The target is a head-tail adaptor protein from an Omnitrophica bacterium.

Target sequence: MAVQELLMDIGSLRHQVRLETPTTTADGEGGYTTTWALLGVVYAAIEPATQRSLERLVANAVSSDASHVVTVRYLDGVTTKTRVLFLGRVLNVVGIQNVEERNEILRLACTEQVS

Starting nanobody (both chains are numbered sequentially): EVQLVESGGGLVQPGGSLRLSCAASGFTFSKYDMSWVRQAPGKGLEWVSYINPNGDFKNYADSVKGRFTISRDNSKNTLYLQMNSLRAEDTASYYCARDDPETAGFDVWGQGTLVTVSS

Computed backbone of the complex, before any changes:
């Protein structure tokens, strides 16, 4: 019996997401492999990106192809190589705002990876 | 049969320490990312810590960073969580979980071990 519950708060639009970062590991033969390591499984707000929402996240909000803004509590190690996994979708981080530089809230501009 | 079995939980006073173990069987333990996940009474699941297959990348939830240490012994197929400086809010059932990057989630869970931090 699996003991698992996806918490869906009645008053919350929060989604549980995985944040992963690439790591590079020597393969023992003089080369390297890249694998994805888990930074955390956290609750996030996920919103469609708008020009206004992107103005503080990317250098040129008008020309950005970001599709979503993902808001999470601060998590160390998030970079523009980070990906957000959500319901089988991959959202690649392209812009990061540490809100008021307080290490409390991160807003992430993301493009959705299409196959 | 793929199994994960946790042990080491119990009653401990605030400031105390416990070491949890998770015995893995039925799969090649050394090839899998592993995590600890906890559930406080009446609350949802909270991810606690992660370790990659060879143990050289570890990560922690902010609430436990600096107090908890994840480790693994691949020769014994065992995952560990050393919990120091325990607080009442650490009271929870603790589960080890096998991470499957192909499915983007935890596909095998143990039955859990209860940790109660109380004076």
């Amino acid at each position: 019996m699996a003991v698992q519950e996806l918490l869906m708060d009645i008053g919350s639009l929060r989604h549980q997401v995985r944040l992963e970062t690439p790591t590079t590991t020597a393969d023992g033969e003089g080369g390297y492999t890249t694998t994805w390591a888990l930074l955390g499984v956290v609750y996030a707000a996920i919103e469609p990106a708008t020009q206004r929402s992107l103005e503080r996240l990317v250098a040129n909000a008008v020309s950005s192809d970001a599709s979503h803004v993902v808001t999470v509590r601060y998590l160390d190690g998030v970079t523009t190589k980070t990906r957000v996994l959500f319901l089988g979708r991959v959202l690649n981080v392209v812009g990061i705002q540490n809100v008021e530089e307080r290490n409390e809230i991160l807003r992430l501009a993301c493009t959705e990876q299409v196959s | 049969e793929v199994q994960l079995v946790e042990s080491g939980g119990g009653l401990v006073q605030p400031g105390g320490s416990l070491r949890l173990s998770c015995a893995a069987s039925g799969f090649t333990f050394s090839k899998y990312d592993m995590s600890w996940v906890r559930q406080a009474p009446g609350k949802g699941l909270e991810w606690v810590s992660y370790i990659n297959p060879n143990g050289d990348f570890k990560n922690y939830a902010d609430s436990v960073k600096g107090r908890f240490t994840i480790s693994r012994d691949n020769s014994k197929n065992t995952l560990y969580l050393q919990m120091n400086s325990l607080r009442a809010e650490d009271t929870a059932s603790y589960y080890c979980a096998r991470d499957d990057p192909e499915t983007a989630g935890f596909d095998v869970w143990g039955q859990g071990t209860l940790v109660t931090v109380s004076s």

All structures and effects on binding described here are computed by a model, not measured.

The first candidate carries Y50A in CDR2, and predicted affinity decreases sharply relative to the starting design. The original tyrosine lies against A37 and L38 on a target strand. Alanine removes the ring that makes these contacts, and the model cannot place the resulting binder reliably.

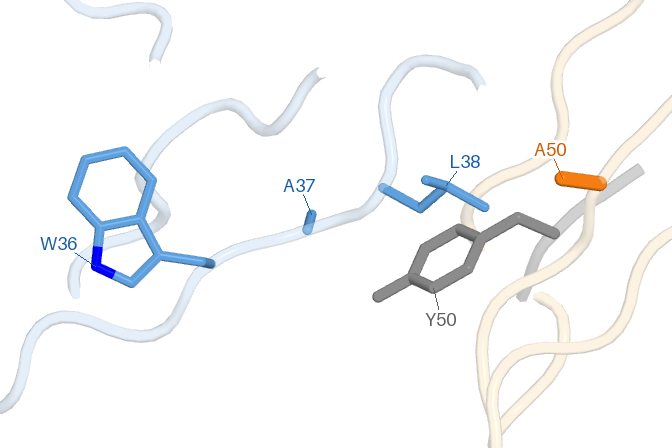
Y50A near target W36, A37 and L38, with the old side chain in gray, the new one in orange and target residues in blue. Each close-up shows one of several predicted models, with close polar atoms joined by dashes; the text follows the consensus of the predictions, so the two can differ.

P101F, in CDR3, is strongly disfavored by the calculation. The proline has no persistent target contact, so lost contacts do not explain the result. The variant's pose is uncertain, leaving open whether the added bulk or an altered loop shape is responsible.

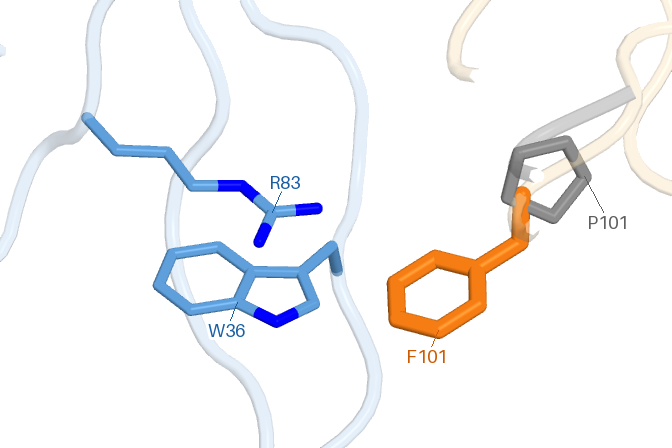
P101F with target W36 and R83.

With F106Y, also in CDR3, the modelled interaction gets much weaker. F106 rests on target V41, and the variant has no dependable pose. The added hydroxyl may be poorly accommodated at this nonpolar contact.

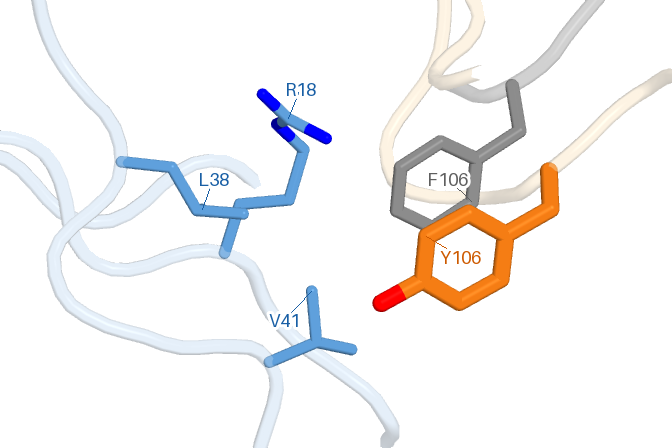
F106Y with target R18, L38 and V41.

The CDR2 change N59I is predicted to impair binding severely. N59 both touches target L39 and hydrogen-bonds to its backbone, an interaction the isoleucine side chain cannot make. Losing that bond is a plausible cause, although the variant's placement is unresolved.

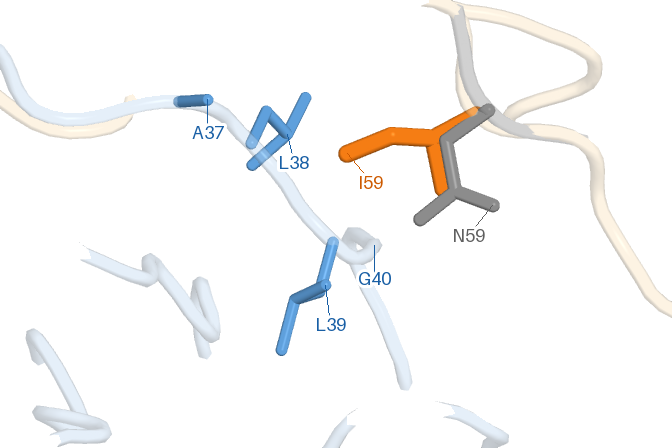
N59I, overlaid on the earlier design's pose, with target A37 to G40.

A candidate combining Y50N with D99E in CDR3 is far inferior by the score. It replaces the ring against target A37 and L38 with a small amide and lengthens the acidic side chain that forms a salt bridge with target R18. No reliable pose emerges, and the two effects cannot be separated.

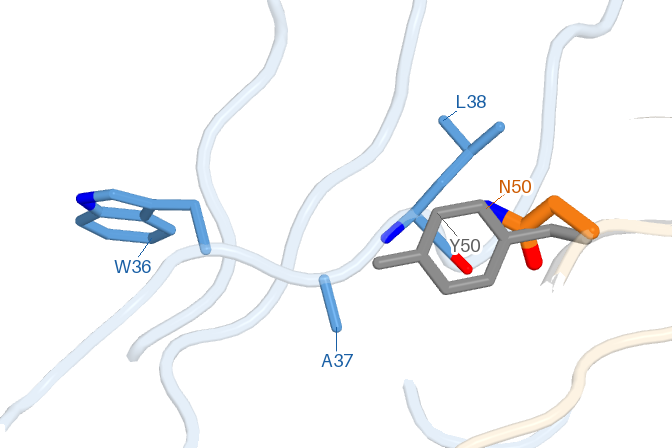
Y50N, overlaid on the earlier design's pose, with target W36, A37 and L38.

Predicted affinity also decreases steeply when F57I and N59K are made together in CDR2. Previously, F57 contacts target A37 and N59 bonds to the backbone of target L39. The model cannot settle on a position for the variant, and disruption of either contact could contribute.

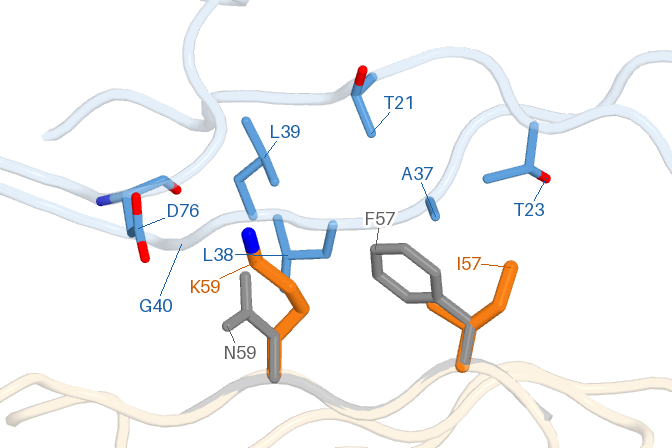
N59K and F57I, overlaid on the earlier design's pose, with target T21, T23, A37 to G40 and D76.

D33S, in CDR1, leaves the score essentially unchanged. The aspartate only grazes target W36 and the serine makes no lasting contact, so little is gained or lost. The starting design remains the incumbent.

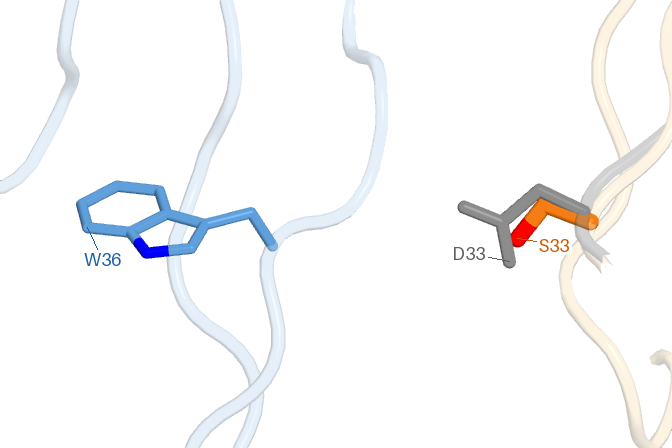
D33S with target W36.

The next candidate pairs D33S with Y50A, and the modelled interaction gets stronger. S33 stays clear of the target, while A50 keeps the contact with target L38 and gives up A37. Framework residue W47 shifts from target L38 to L39, N59 gains a hydrogen bond to the backbone of target loop residue D76, and framework K65 also reaches D76.

Neither change helps alone. Together, the two smaller side chains may let the nanobody settle differently against the strand, although the contacts do not show why the serine is needed. This candidate becomes the incumbent.

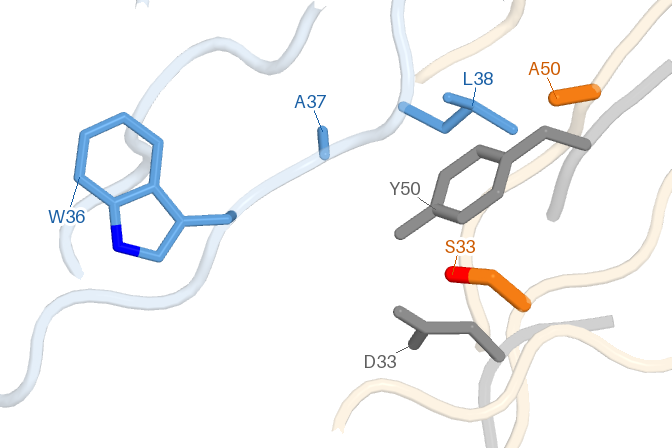
Y50A and D33S with target W36, A37 and L38.

On this background, G105W with F106D in CDR3 is predicted to impair binding greatly. G105 lies just within reach of target R18, and F106 now covers target L38 and V41. The variant cannot be positioned with certainty. A charge on that hydrophobic patch and a bulky ring in place of glycine are both plausible liabilities.

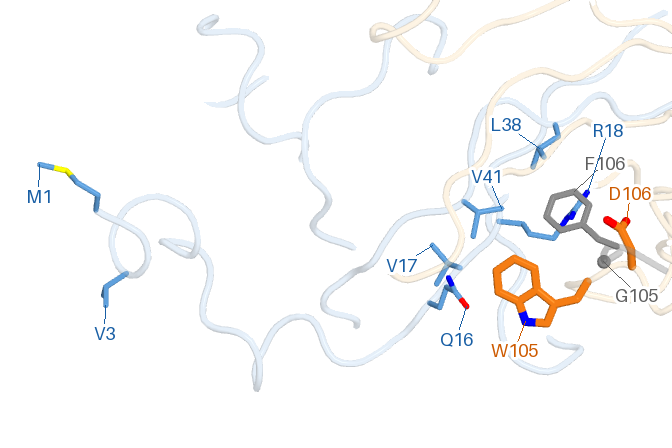
F106D and G105W with nearby target residues, including R18, L38 and V41.

P101F is next applied to the incumbent, and predicted affinity increases. Where proline made no stable contact, the phenylalanine lies against target E20, W36, A37 and L38, and binder W47 regains L38. The ring appears to cover a largely nonpolar surface spanning neighboring strands. Since the same change is disfavored in the starting design, it probably depends on the room or orientation provided by S33 and A50. F101 is carried forward with both.

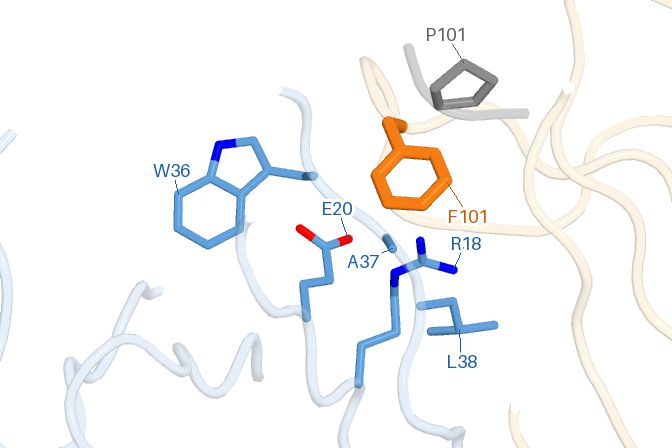
P101F with target R18, E20, W36, A37 and L38.

The calculation strongly disfavors the combination of N54S in CDR2 and F101Y. Position 54 loses only a marginal contact with target T25, whereas Y101 retains just a light touch on W36 from the phenylalanine's broad footprint. Binder W47 also loses target L38, and K65 loses D76. Poor accommodation of the hydroxyl is the likelier cause, though it is not tested alone.

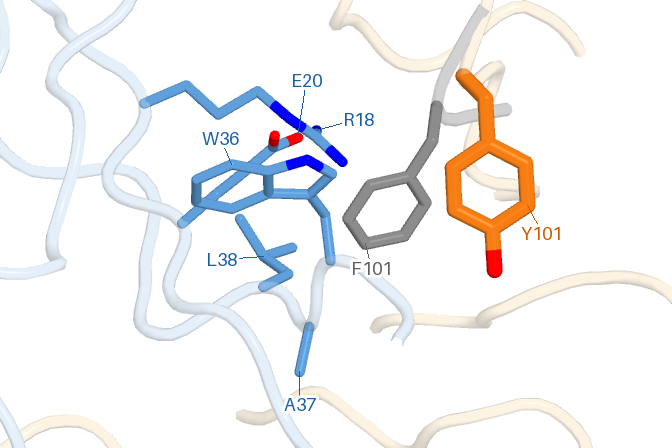
F101Y with target R18, E20, W36, A37 and L38.

K58T, in CDR2, makes no appreciable difference to predicted affinity. Neither side chain engages the target consistently, which fits a position outside the interface. The incumbent keeps its lysine.

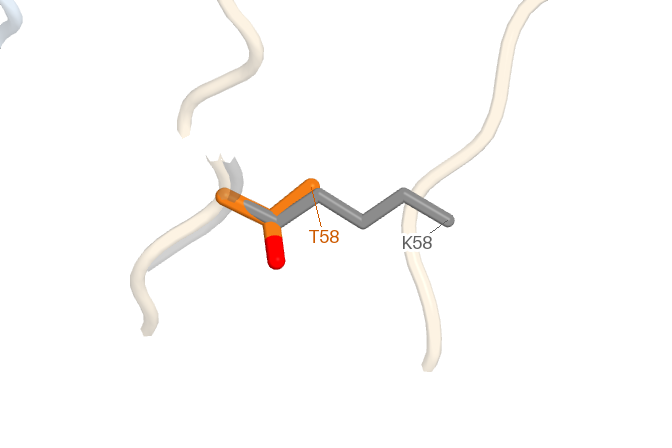
K58T, with no target residue close enough to be drawn.

When F101Y is combined with G105E, the modelled interaction gets much weaker. Y101 holds none of the phenylalanine's contacts, and E105, like the glycine, merely skirts target R18 without forming a salt bridge. Binder A104 gains contact with R18, including a hydrogen bond through its own backbone, but this apparently does not compensate. Both candidates with Y101 thus lose the ring's packing.

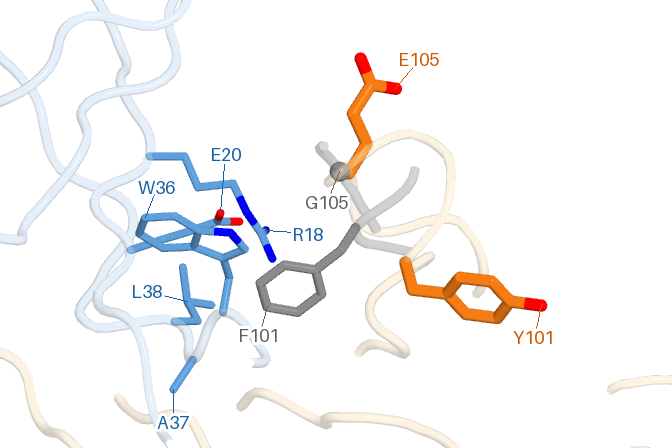
F101Y and G105E with target R18, E20, W36, A37 and L38.

D56Q in CDR2 together with F101H is far inferior by the score. Q56 loses the aspartate's slight contact with target T25. H101 remains against target W36 and forms hydrogen bonds to its backbone and to E20, but no longer covers A37 or L38. Although two changes are involved, this suggests that polar bonds here are a poor substitute for nonpolar coverage.

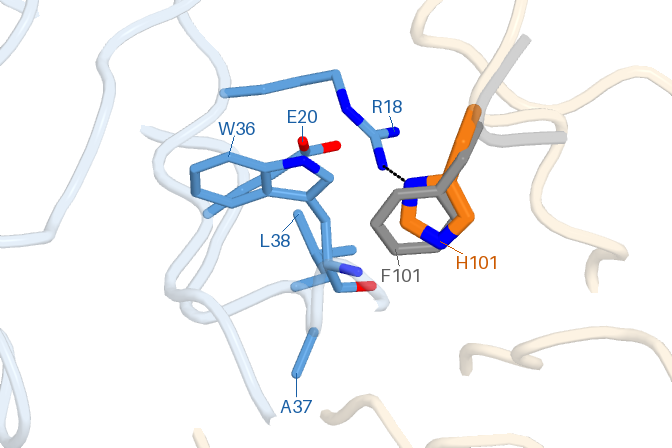
F101H with target R18, E20, W36, A37 and L38.

The reversion A50Y produces a large decrease in predicted affinity. Tyrosine recovers the contact with target A37 in addition to L38, but binder W47 loses L39, and both N59 and K65 lose their links to D76. With S33 and F101 present, the large ring seems to prevent the arrangement that supports those more distant contacts.

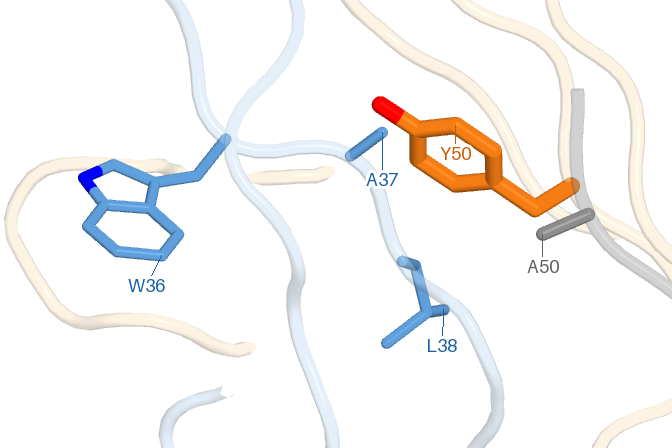
A50Y with target W36, A37 and L38.

A104V, in CDR3, is disfavored by the calculation. Alanine lightly touches target R18 and L85, while valine sits more firmly against L85, and binder K65 loses D76. The branched side chain may nudge the nanobody enough to trade a distant contact for a local one.

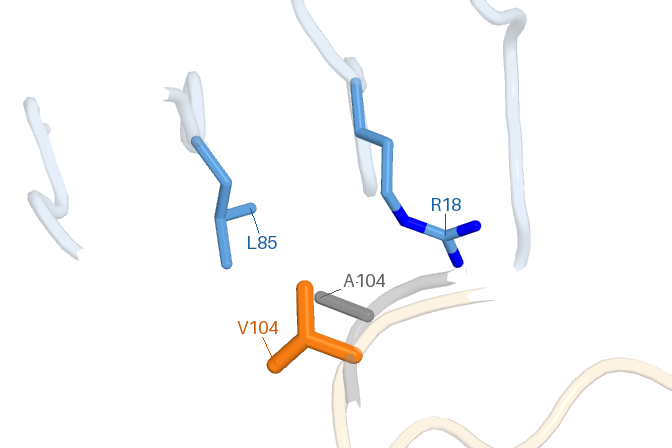
A104V with target R18 and L85.

Changing N59R and G105D together is predicted to impair binding. R59 still touches target L39 but lacks the asparagine's hydrogen bonds to the backbones of L39 and D76, and D105 remains at the margin of R18. Binder A104 gains L85, but W47 loses L39, F57 loses T21 and K65 loses D76. Neither new charge finds a salt bridge, and the missing backbone bonds may account for part of the decline.

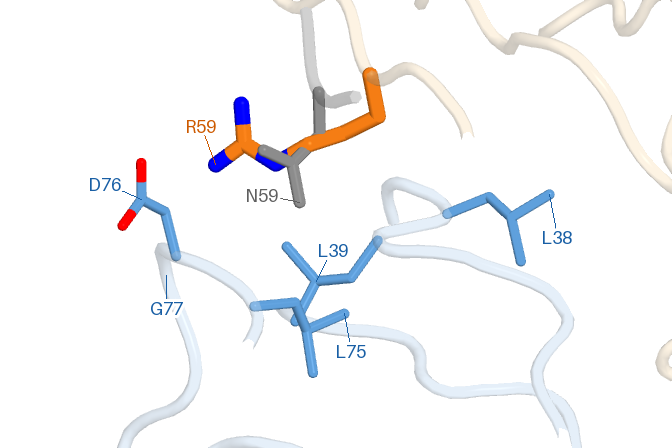
N59R with target L38, L39, L75, D76 and G77.

With F101V and F106Y, the modelled interaction gets far weaker, and the pose is indeterminate. Valine is probably too short to span target E20, W36, A37 and L38 as F101 does. The tyrosine adds a hydroxyl where F106 meets L38 and V41, a change already disfavored alone in the starting design.

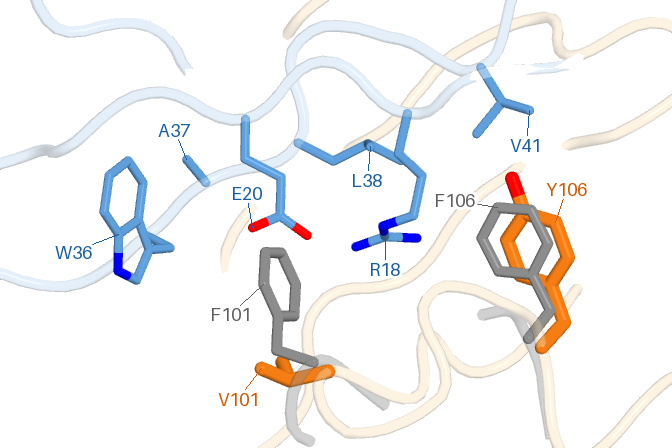
F101V and F106Y, overlaid on the earlier design's pose, with target R18, E20, W36, A37, L38 and V41.

The best design overall carries D33S, Y50A and P101F. It is far superior to the starting design by the score, and its interface is predicted with moderate confidence.

Final sequence: EVQLVESGGGLVQPGGSLRLSCAASGFTFSKYSMSWVRQAPGKGLEWVSAINPNGDFKNYADSVKGRFTISRDNSKNTLYLQMNSLRAEDTASYYCARDDFETAGFDVWGQGTLVTVSS

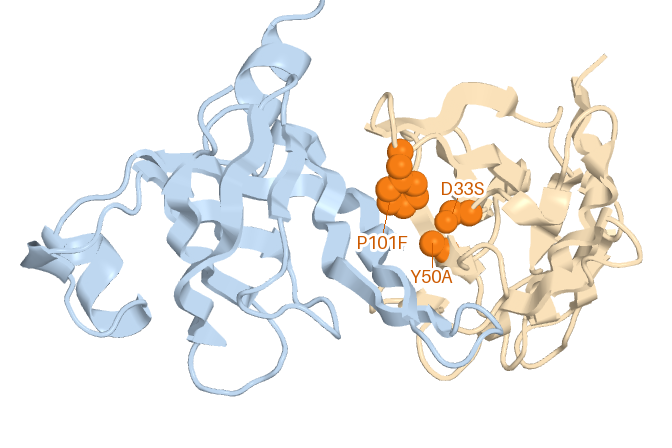
The whole final complex, with the target in pale blue, the binder in pale orange and side chains that differ from the start as orange spheres.

The predictions favor a binder that covers the target strand from W36 to V41 with hydrophobic side chains. Binder F101 spans E20, W36, A37 and L38, F106 covers L38 and V41, W47 lies along L38 to V41, and F57 meets T21, T23, A37 and L39. Small residues at binder positions 33 and 50 are favored as a pair, and phenylalanine at 101 is favored only on that background. Polar anchors complete the interface: binder N59 hydrogen-bonds to the backbones of target L39 and D76, K65 forms a salt bridge with D76, and D99 forms one with R18. The roles of W47, F57, K65 and D99 rest mainly on modelled contacts, since none is changed alone.

The calculations argue against polar or smaller replacements for F101 and F106, even tyrosine, against replacing N59, against valine at 104, and against restoring Y50 once S33 and F101 are in place. Candidates with bulk or charge at 105 are also disfavored, though always alongside another change. An added local contact or hydrogen bond is not predicted to help when it comes at the expense of the aromatic coverage or the links to target D76.